Side-chain changes in a nanobody against a DUF669 domain-containing protein

The nanobody covers a surface of the DUF669 domain-containing protein made of strands, a helix and a neighboring loop, where charged and polar groups lie among hydrophobic side chains. All structures here are computed, and the effect of each swap is inferred from those predictions, not measured.

Target sequence: MITKPTGYDEAAAYTGESMQLPAGLYICAIKQVSETQTSNGRPQIAILFDVAEGEHKGFYQAQFDASKRMNGDKAKWKGVHKQIMDGTSLPFFKGLMTSIEKSNQGYQFPWGKEGNEKTLVGKKFGAVMGREQFSTDDGRKAFATKIFQIRSIDGLKDATVPEDKLLEESADKPQPQASTSYGPADSDGFMQVPDGIDEELPFM

Starting nanobody sequence: QVQLQESGGGLVQPGGSLRLSCAASGTSSSLYLAGWYRQAPGKERELVASIDFDGRTIYAESVEGRFTISRDNVKNTLYLQMNSLKPEDTAMYYCRDYFMGSWGQGTQVTVSS

In silico complex, binder last:
Amino acid sequence: MITKPTGYDEAAAYTGESMQLPAGLYICAIKQVSETQTSNGRPQIAILFDVAEGEHKGFYQAQFDASKRMNGDKAKWKGVHKQIMDGTSLPFFKGLMTSIEKSNQGYQFPWGKEGNEKTLVGKKFGAVMGREQFSTDDGRKAFATKIFQIRSIDGLKDATVPEDKLLEESADKPQPQASTSYGPADSDGFMQVPDGIDEELPFM
Amino acid sequence: QVQLQESGGGLVQPGGSLRLSCAASGTSSSLYLAGWYRQAPGKERELVASIDFDGRTIYAESVEGRFTISRDNVKNTLYLQMNSLKPEDTAMYYCRDYFMGSWGQGTQVTVSS
């Protein structure tokens, strides 16, 4: 007779799976906002968010808490959306801000006010999240869940769960591995890459 | 980039107290999601304490009840109050910003008779 060990119910199950948000349509809330810049000095807003409602509410908080226990010095908040605010990215920045305003009744972003990024904390938005394949340092292929599109919460009603984005084979044509910053890099030459540099755009 | 600068380390007798500070600066300086780590010689770096967006704290079992993490969002500074220090607390102490994934350079704490 096998009896349940002490601590079994609290233990992590090592099945080869990592704690990862499934592709899907999510209502998210902004936890923190920072002004930053790309490696090339372009102005960028970085949004720290979590899933605000539904089955996966608090996913990134739970993932982060677990990573602190398991990974020590590798712990990092992974619910991050970065948006370049100028140049060819301006329509995507406007799309982000418009989506937030449409999702939060009575909210209008107070342009030209010092500290106005703080008014975004607690605001909700719709996220169309998909899985994007990347190469690990040891040559394995893995997936990361990231935002493919930002919409208003109401705009999620017209969205579908996106297909996985596979790492393209470029044996015939080398492609630079782009940053994860949002910008023009879709089927017209726009690329989305895992966490922290390029972000999903509505026109993909 | 965020820059993290720890201070407040030093030599102290067992039973003594120290307060570590971590000042954040740079274009994205925020300590809303941050923690203290330590590394003794020949050992892996380990979590000491962390604090999240809502002020929730987590402490390593070895320091719970003796150490207190806190922050001042106006000064953009993270603190670690260390009381009832033991020789086992001797280590290099590091500040970490979980948002950008940044580390400070560390401050040495030495507890000896």
């Amino acid at each position: 007779m096998i009896t349940k060990p002490t601590g079994y119910d609290e233990a992590a199950a090592y099945t080869g799976e990592s704690m990862q948000l499934p592709a899907g349509l999510y209502i998210c809330a902004i936890k923190q906002v920072s002004e930053t810049q790309t490696s090339n000095g372009r102005p960028q807003i970085a949004i720290l968010f979590d899933v605000a409602e539904g089955e996966h509410k608090g996913f990134y908080q739970a993932q982060f808490d677990a990573s602190k226990r398991m990974n020590g010095d590798k712990a990092k908040w992974k619910g991050v959306h970065k948006q370049i605010m100028d140049g060819t990215s301006l329509p995507f920045f406007k799309g982000l801000m418009t989506s937030i305003e449409k999702s939060n009744q009575g909210y209008q972003f107070p342009w030209g006010k010092e500290g106005n990024e703080k008014t975004l904390v607690g605001k909700k938005f719709g996220a169309v999240m998909g899985r994007e394949q990347f190469s690990t340092d040891d040559g394995r292929k893995a997936f990361a869940t990231k935002i493919f599109q930002i919409r208003s919460i109401d705009g999620l009603k017209d969205a579908t769960v996106p297909e996985d984005k596979l790492l393209e084979e470029s044996a015939d044509k080398p492609q630079p591995q782009a940053s994860t910053s949002y910008g023009p890099a879709d089927s017209d030459g726009f690329m989305q890459v895992p966490d922290g540099i390029d972000e999903e755009l509505p026109f993909m | 980039q965020v820059q993290l600068q720890e201070s407040g380390g030093g030599l102290v007798q067992p039973g003594g107290s120290l307060r570590l500070s971590c000042a954040a600066s740079g274009t994205s300086s925020s300590l809303y999601l941050a923690g203290w780590y330590r590394q003794a010689p020949g050992k892996e770096r380990e979590l000491v304490a962390s604090i999240d967006f809502d002020g929730r704290t987590i402490y390593a079992e070895s320091v719970e009840g003796r150490f207190t993490i806190s922050r001042d969002n106006v000064k953009n500074t993270l603190y670690l109050q260390m009381n009832s220090l033991k020789p086992e607390d001797t280590a290099m102490y590091y500040c970490r910003d979980y948002f950008m994934g940044s580390w400070g350079q560390g401050t040495q704490v030495t507890v000896s008779s």

Numbering is sequential along each chain, with no antibody scheme applied. Each round alters the best binder so far, called the parent, and is compared with it.

With S28T in place, the binder is predicted to far outperform the starting design. In CDR1, S28 only grazes target S34, E35 and T36. T28 rests against target E35, pairs backbones with it and hydrogen-bonds to target E117. Binder Q1, G26 and T27 also gain hydrogen bonds, to target Q37, T36 and S34 respectively. Threonine's branched side chain favors an extended backbone and may align the loop with this strand. The variant becomes the parent.

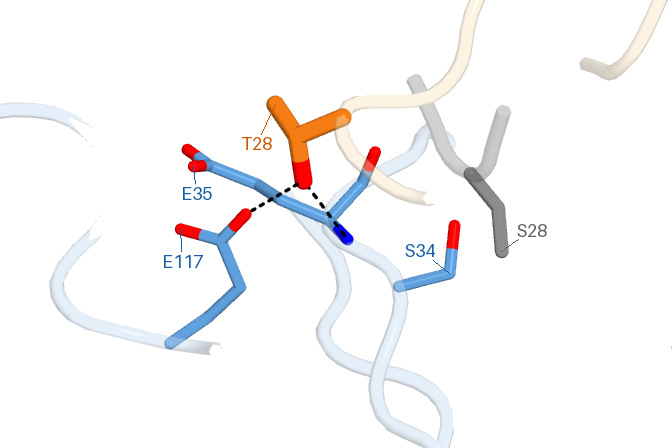
S28T near target S34, E35 and E117, with the old binder laid onto the new pose, the old side chain gray, the new one orange and target residues blue. Only one of the repeated predictions is pictured each time, with dashes for its possible hydrogen bonds; the text follows the consensus of the predictions, so the two can differ.

Carrying T28R, the binder is expected to be much weaker than the parent. R28 forms a salt bridge with target E35, but the pose moves, and the backbone pairing, the bond to target E117 and the neighboring strand bonds disappear. A long charged side chain seems a poor substitute for threonine's compact fit. T28 stays.

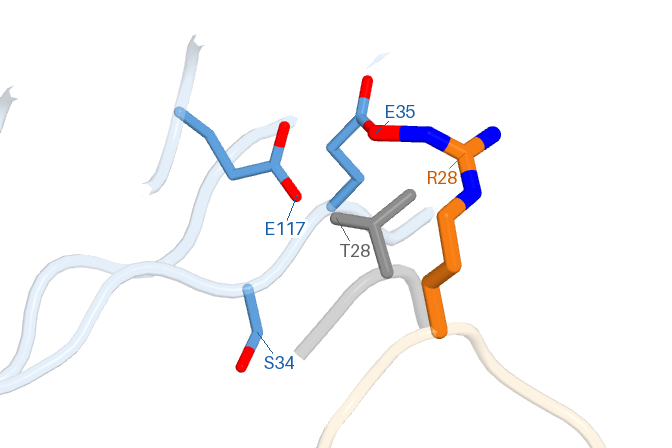
T28R beside target S34, E35 and E117.

Taken on its own, L33F appears to strongly disfavor predicted binding. L33, in CDR1, sits against target F64 and W77, whereas the variant cannot be placed reliably on the target. The larger, rigid ring may not fit, though there is no dependable structure to confirm this. L33 stays.

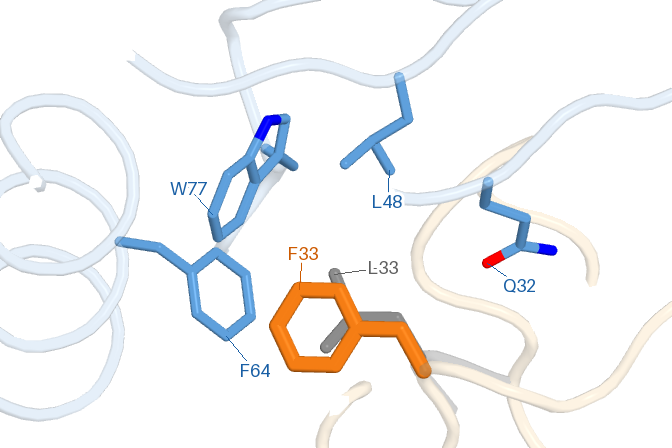
L33F with target Q32, L48, F64 and W77.

In round 4, S50A is predicted to leave binding about unchanged. The CDR2 serine hydrogen-bonds to target K68, and alanine makes no lasting contact. That bond seems worth little, perhaps because water can satisfy the lysine equally well. The parent is kept.

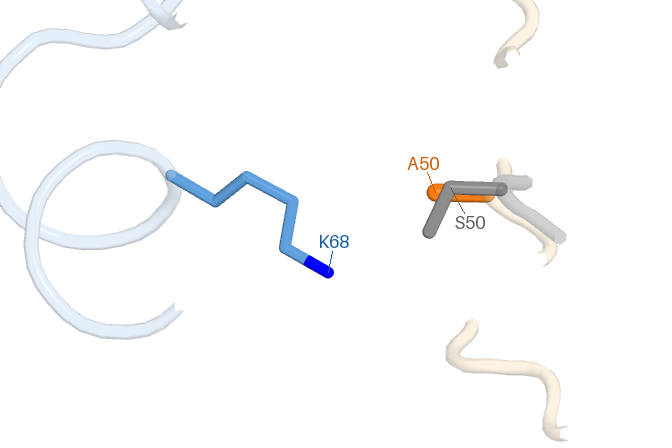
S50A near target K68.

G26S/S29V/R96K probably gives a far worse binder in the model. In CDR1, position 26 loses its backbone bond to target T36, position 29 loses target Q32 and S34, and T28 no longer pairs with the strand. In CDR3, K96 bonds to the backbone of target D73, where R96 reached A75. The loosened CDR1 could explain the loss, but no single swap can be blamed. None is kept.

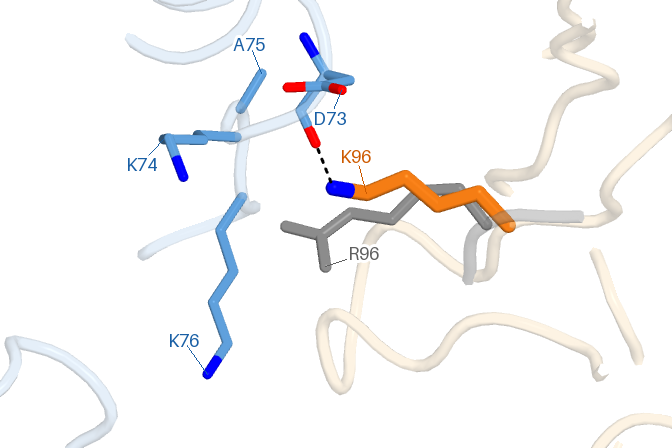
R96K with target D73, K74, A75 and K76.

With T27G/S50G/R96K in place, the binder is computed to fall far below the parent. G27 gives up the bond to target S34, G50 leaves target K68, and K96 again turns to target D73. The backbone bonds along target E35 to Q37 go too. R96K is common to this round and the previous one, but glycine's flexibility could also unsettle CDR1. The parent stands.

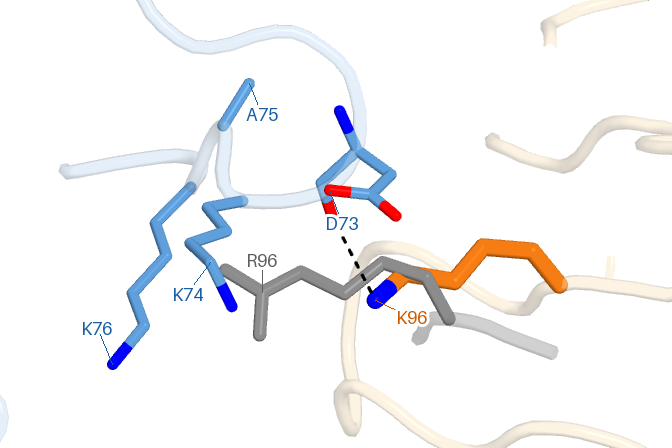
R96K in the T27G/S50G/R96K variant, near target D73 to K76.

Carrying M100D, the binder is expected to be weaker than the parent. M100, in CDR3, lightly brushes target T36, A46, K76 and K82. D100 only skims target K76, without a salt bridge, and binder Q1, G26 and T27 lose their strand bonds. Despite the nearby lysines, this spot seems to prefer nonpolar bulk to a short acid. M100 stays.

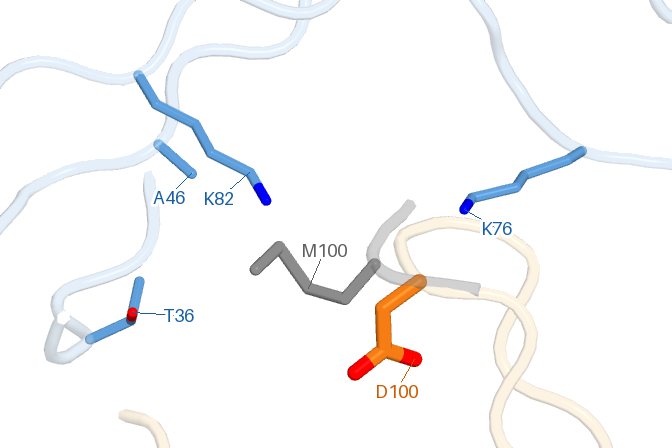
M100D among target T36, A46, K76 and K82.

By itself, L33E appears to sharply reduce predicted binding. Leucine's contact with target F64 and W77 gives way to a complex with no reliable arrangement. Burying a carboxylate against aromatic rings is usually costly. Together with L33F, this suggests that the site selects for both size and hydrophobicity, and L33 is retained.

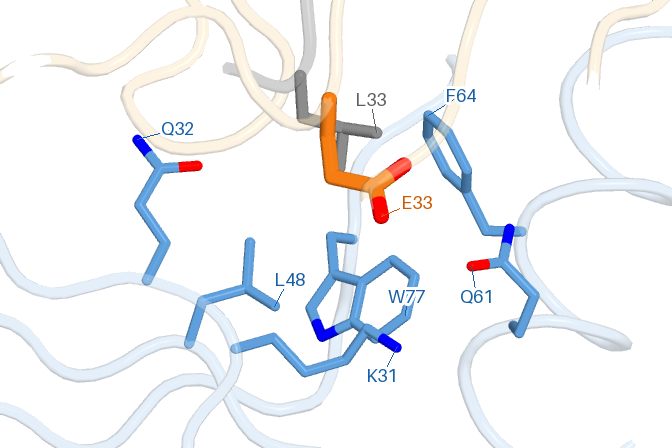
L33E with target K31, Q32, L48, Q61, F64 and W77.

In round 9, Y32R is predicted to weaken binding. Like the CDR1 tyrosine, R32 lies against target Q32, and it adds a hydrogen bond to the backbone of target K31. However, binder F53 loses contact with target Q32, and binder F99 with target S34. The tyrosine ring may support its neighbors' packing better than a flexible arginine does. Y32 stays.

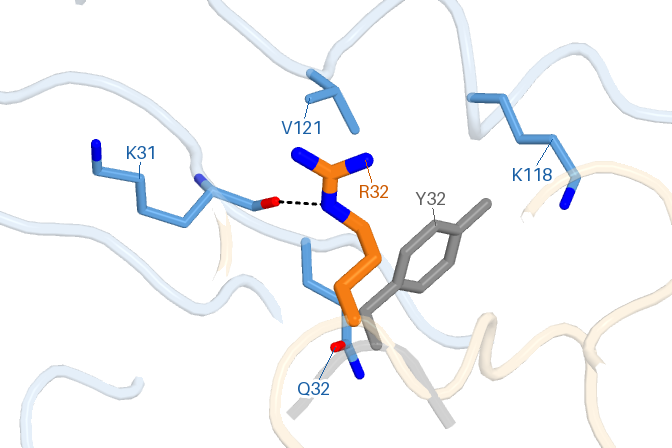
Y32R near target K31, Q32, K118 and V121.

F53P probably makes a much poorer binder, as modelled. F53, in CDR2, spans target K31, Q32, L48 and W77, while proline reaches only K31. Binder D54 gains a salt bridge with target K31, but binder Y98 loses its backbone bond to target W77, and binder Q1 and G26 come off the strand. The new charge pair apparently cannot replace the ring's broad packing. F53 stays.

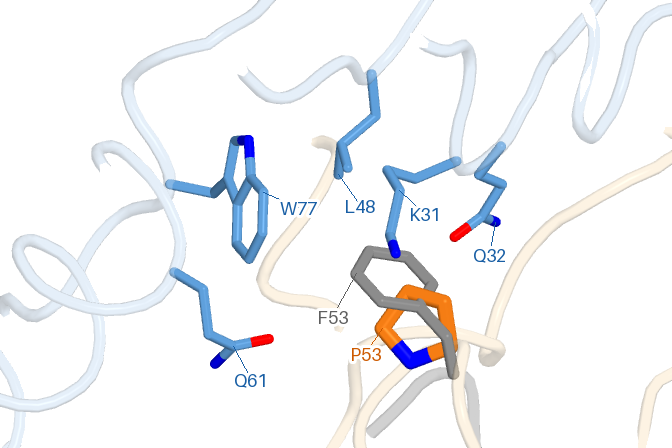
F53P with target K31, Q32, L48, Q61 and W77.

With R56F in place, the binder is predicted to roughly match the parent. R56, in CDR2, forms a salt bridge with target D65 in the starting design, but in the parent it lies near the like charge of target K68. F56 removes that charge and finds no steady partner, while binder Q1 loses its bond to target Q37. Position 56 seems peripheral, and the swap is not adopted.

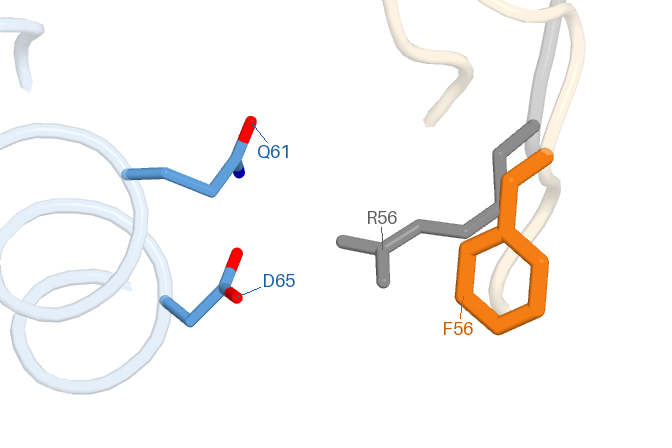
R56F near target Q61 and D65.

Carrying L33F/S50Q/Y98K, the binder is expected to be far weaker than the parent. No trustworthy pose emerges. In the parent, L33 touches target F64 and W77, S50 bonds to target K68, and Y98 in CDR3 lies on target F64 and A75 while pairing backbones with W77. L33F alone has the same effect, so the round says little about the other swaps. All are dropped.

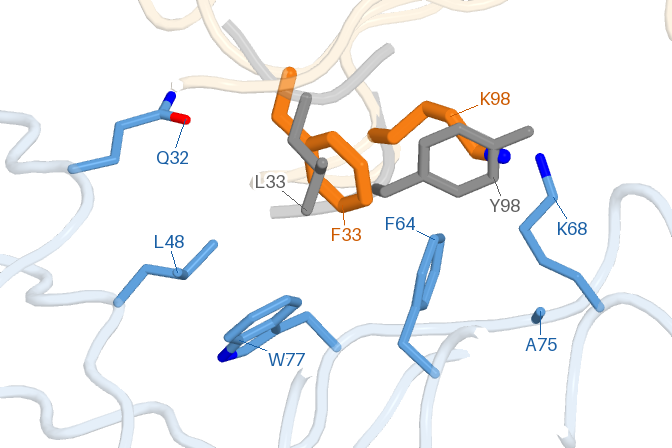
Y98K and L33F with target Q32, L48, F64, K68, A75 and W77.

Taken alone, T27A appears to favor predicted binding. The CDR1 threonine's hydrogen bond to target S34 is lost, and alanine only grazes target S34 to T36. Elsewhere, the backbone of binder S29 bonds to target Q32, and framework R45 reaches target D73. A smaller side chain may let the loop settle better while remaining less flexible than glycine. This variant becomes the parent.

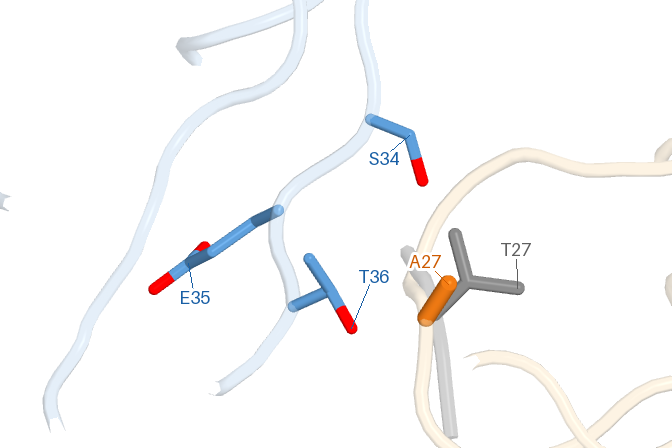
T27A beside target S34, E35 and T36.

In round 14, A27L is predicted to weaken binding greatly. Leucine makes fuller contact with target E35 and T36, yet the backbones of binder Q1 and G26 lose their bonds to target T36 and Q37, and Q1 makes a side-chain bond instead. The extra bulk probably wedges the chains apart. A27 stays.

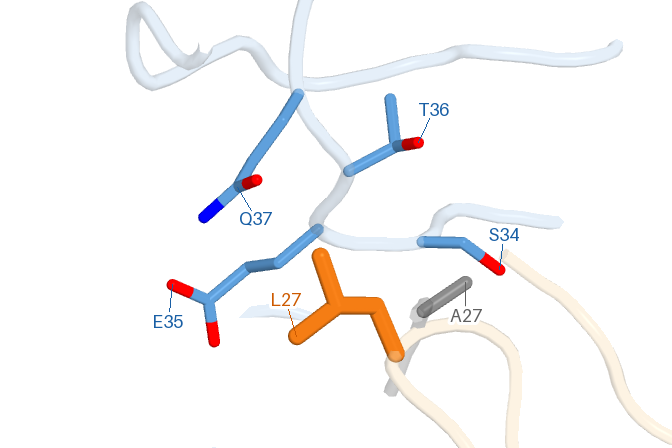
A27L along target S34 to Q37.

D54N/I58T/M100F probably yields a better binder in the model. In CDR2, position 54 has no lasting contact before or after, and position 58 remains at the fringe of target K68. M100 in this parent touches target A46 and K82, whereas F100 covers target A46 and S34, taking over the latter from binder F99. The ring is a plausible source of the gain, but it is not tested alone. All three swaps pass into the new parent.

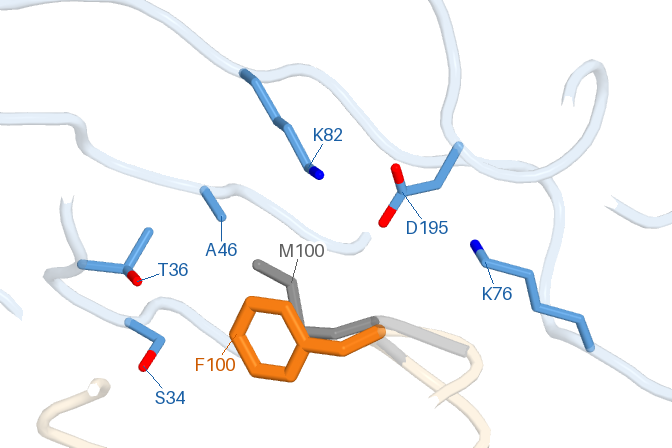
M100F with target S34, T36, A46, K76, K82 and D195.

With G26K in place, the binder is computed to be about level with the parent. Lysine keeps the backbone hydrogen bond to target T36 and adds no contact. This CDR1 position seems to act through its main chain and does not require glycine. The parent is unchanged.

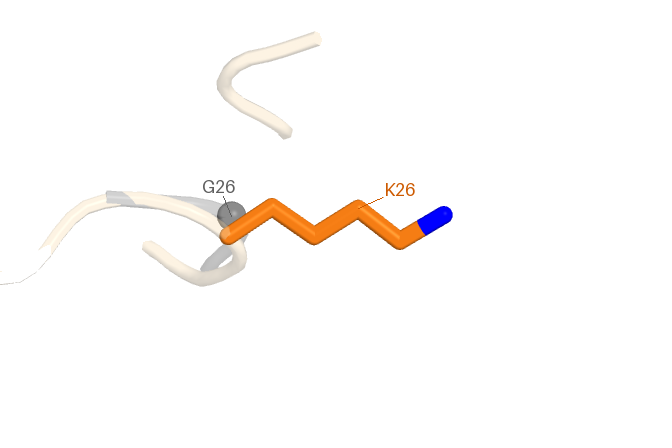
G26K, with no target residue close enough to be drawn.

Carrying T58D, the binder is expected to be much the same as the parent. T58 hardly reaches target K68, and D58 makes no steady contact. The acid is probably too distant or too exposed to pair usefully with the lysine. T58 stays.

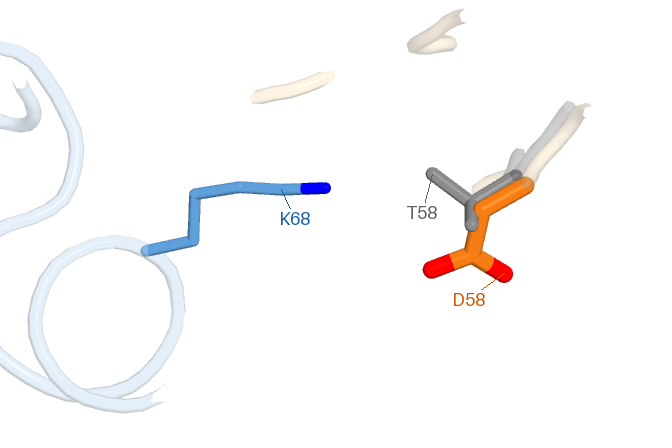
T58D near target K68.

On its own, F100P appears to strongly disfavor predicted binding. Proline loses the ring's packing on target S34 and A46, the binder shifts, and its G26 and T28 lose their backbone bonds to the strand. As with aspartate here, losing nonpolar reach in CDR3 seems to unseat CDR1, and proline's backbone constraint may add to the cost. F100 stays.

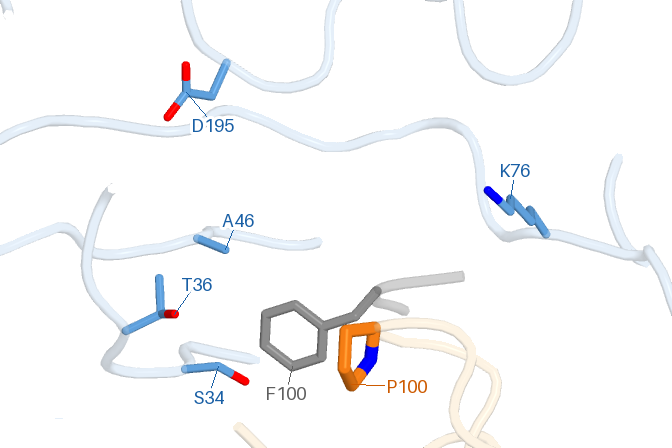
F100P with target S34, T36, A46, K76 and D195.

The best design carries T27A/S28T/D54N/I58T/M100F. It is predicted to bind far better than the starting nanobody, and its interface is modelled with confidence.

Final nanobody sequence: QVQLQESGGGLVQPGGSLRLSCAASGATSSLYLAGWYRQAPGKERELVASIDFNGRTTYAESVEGRFTISRDNVKNTLYLQMNSLKPEDTAMYYCRDYFFGSWGQGTQVTVSS

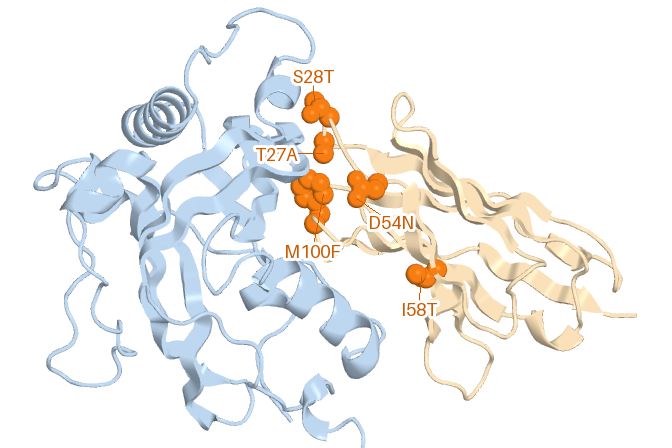
The whole final complex, with the target pale blue, the binder pale orange and side chains that differ from the start as orange spheres.

The predictions favor a binder that pairs its backbone with the target strand from S34 to Q37. Threonine at binder position 28 and a small alanine at 27 support this pairing, while position 26 accepts glycine or lysine. Beside the strand, the predictions favor well-fitted hydrophobic side chains: binder L33 on target F64 and W77, binder F53 on target L48 and W77, binder Y32 on target Q32, and a large nonpolar residue at 100 over target A46. Binder Y98 and F99 extend this packing, and binder Y37, R45, R96 and W103 meet the target loop from G72 to A75, though none of these is tested alone. Binder positions 50, 56 and 58 tolerate the single swaps tried.

The changes to avoid are bulk at binder position 27, arginine at 28 or 32, a ring or an acid at 33, proline at 53 or 100, and aspartate at 100. In these predictions, a new salt bridge does not make up for lost strand pairing or hydrophobic packing.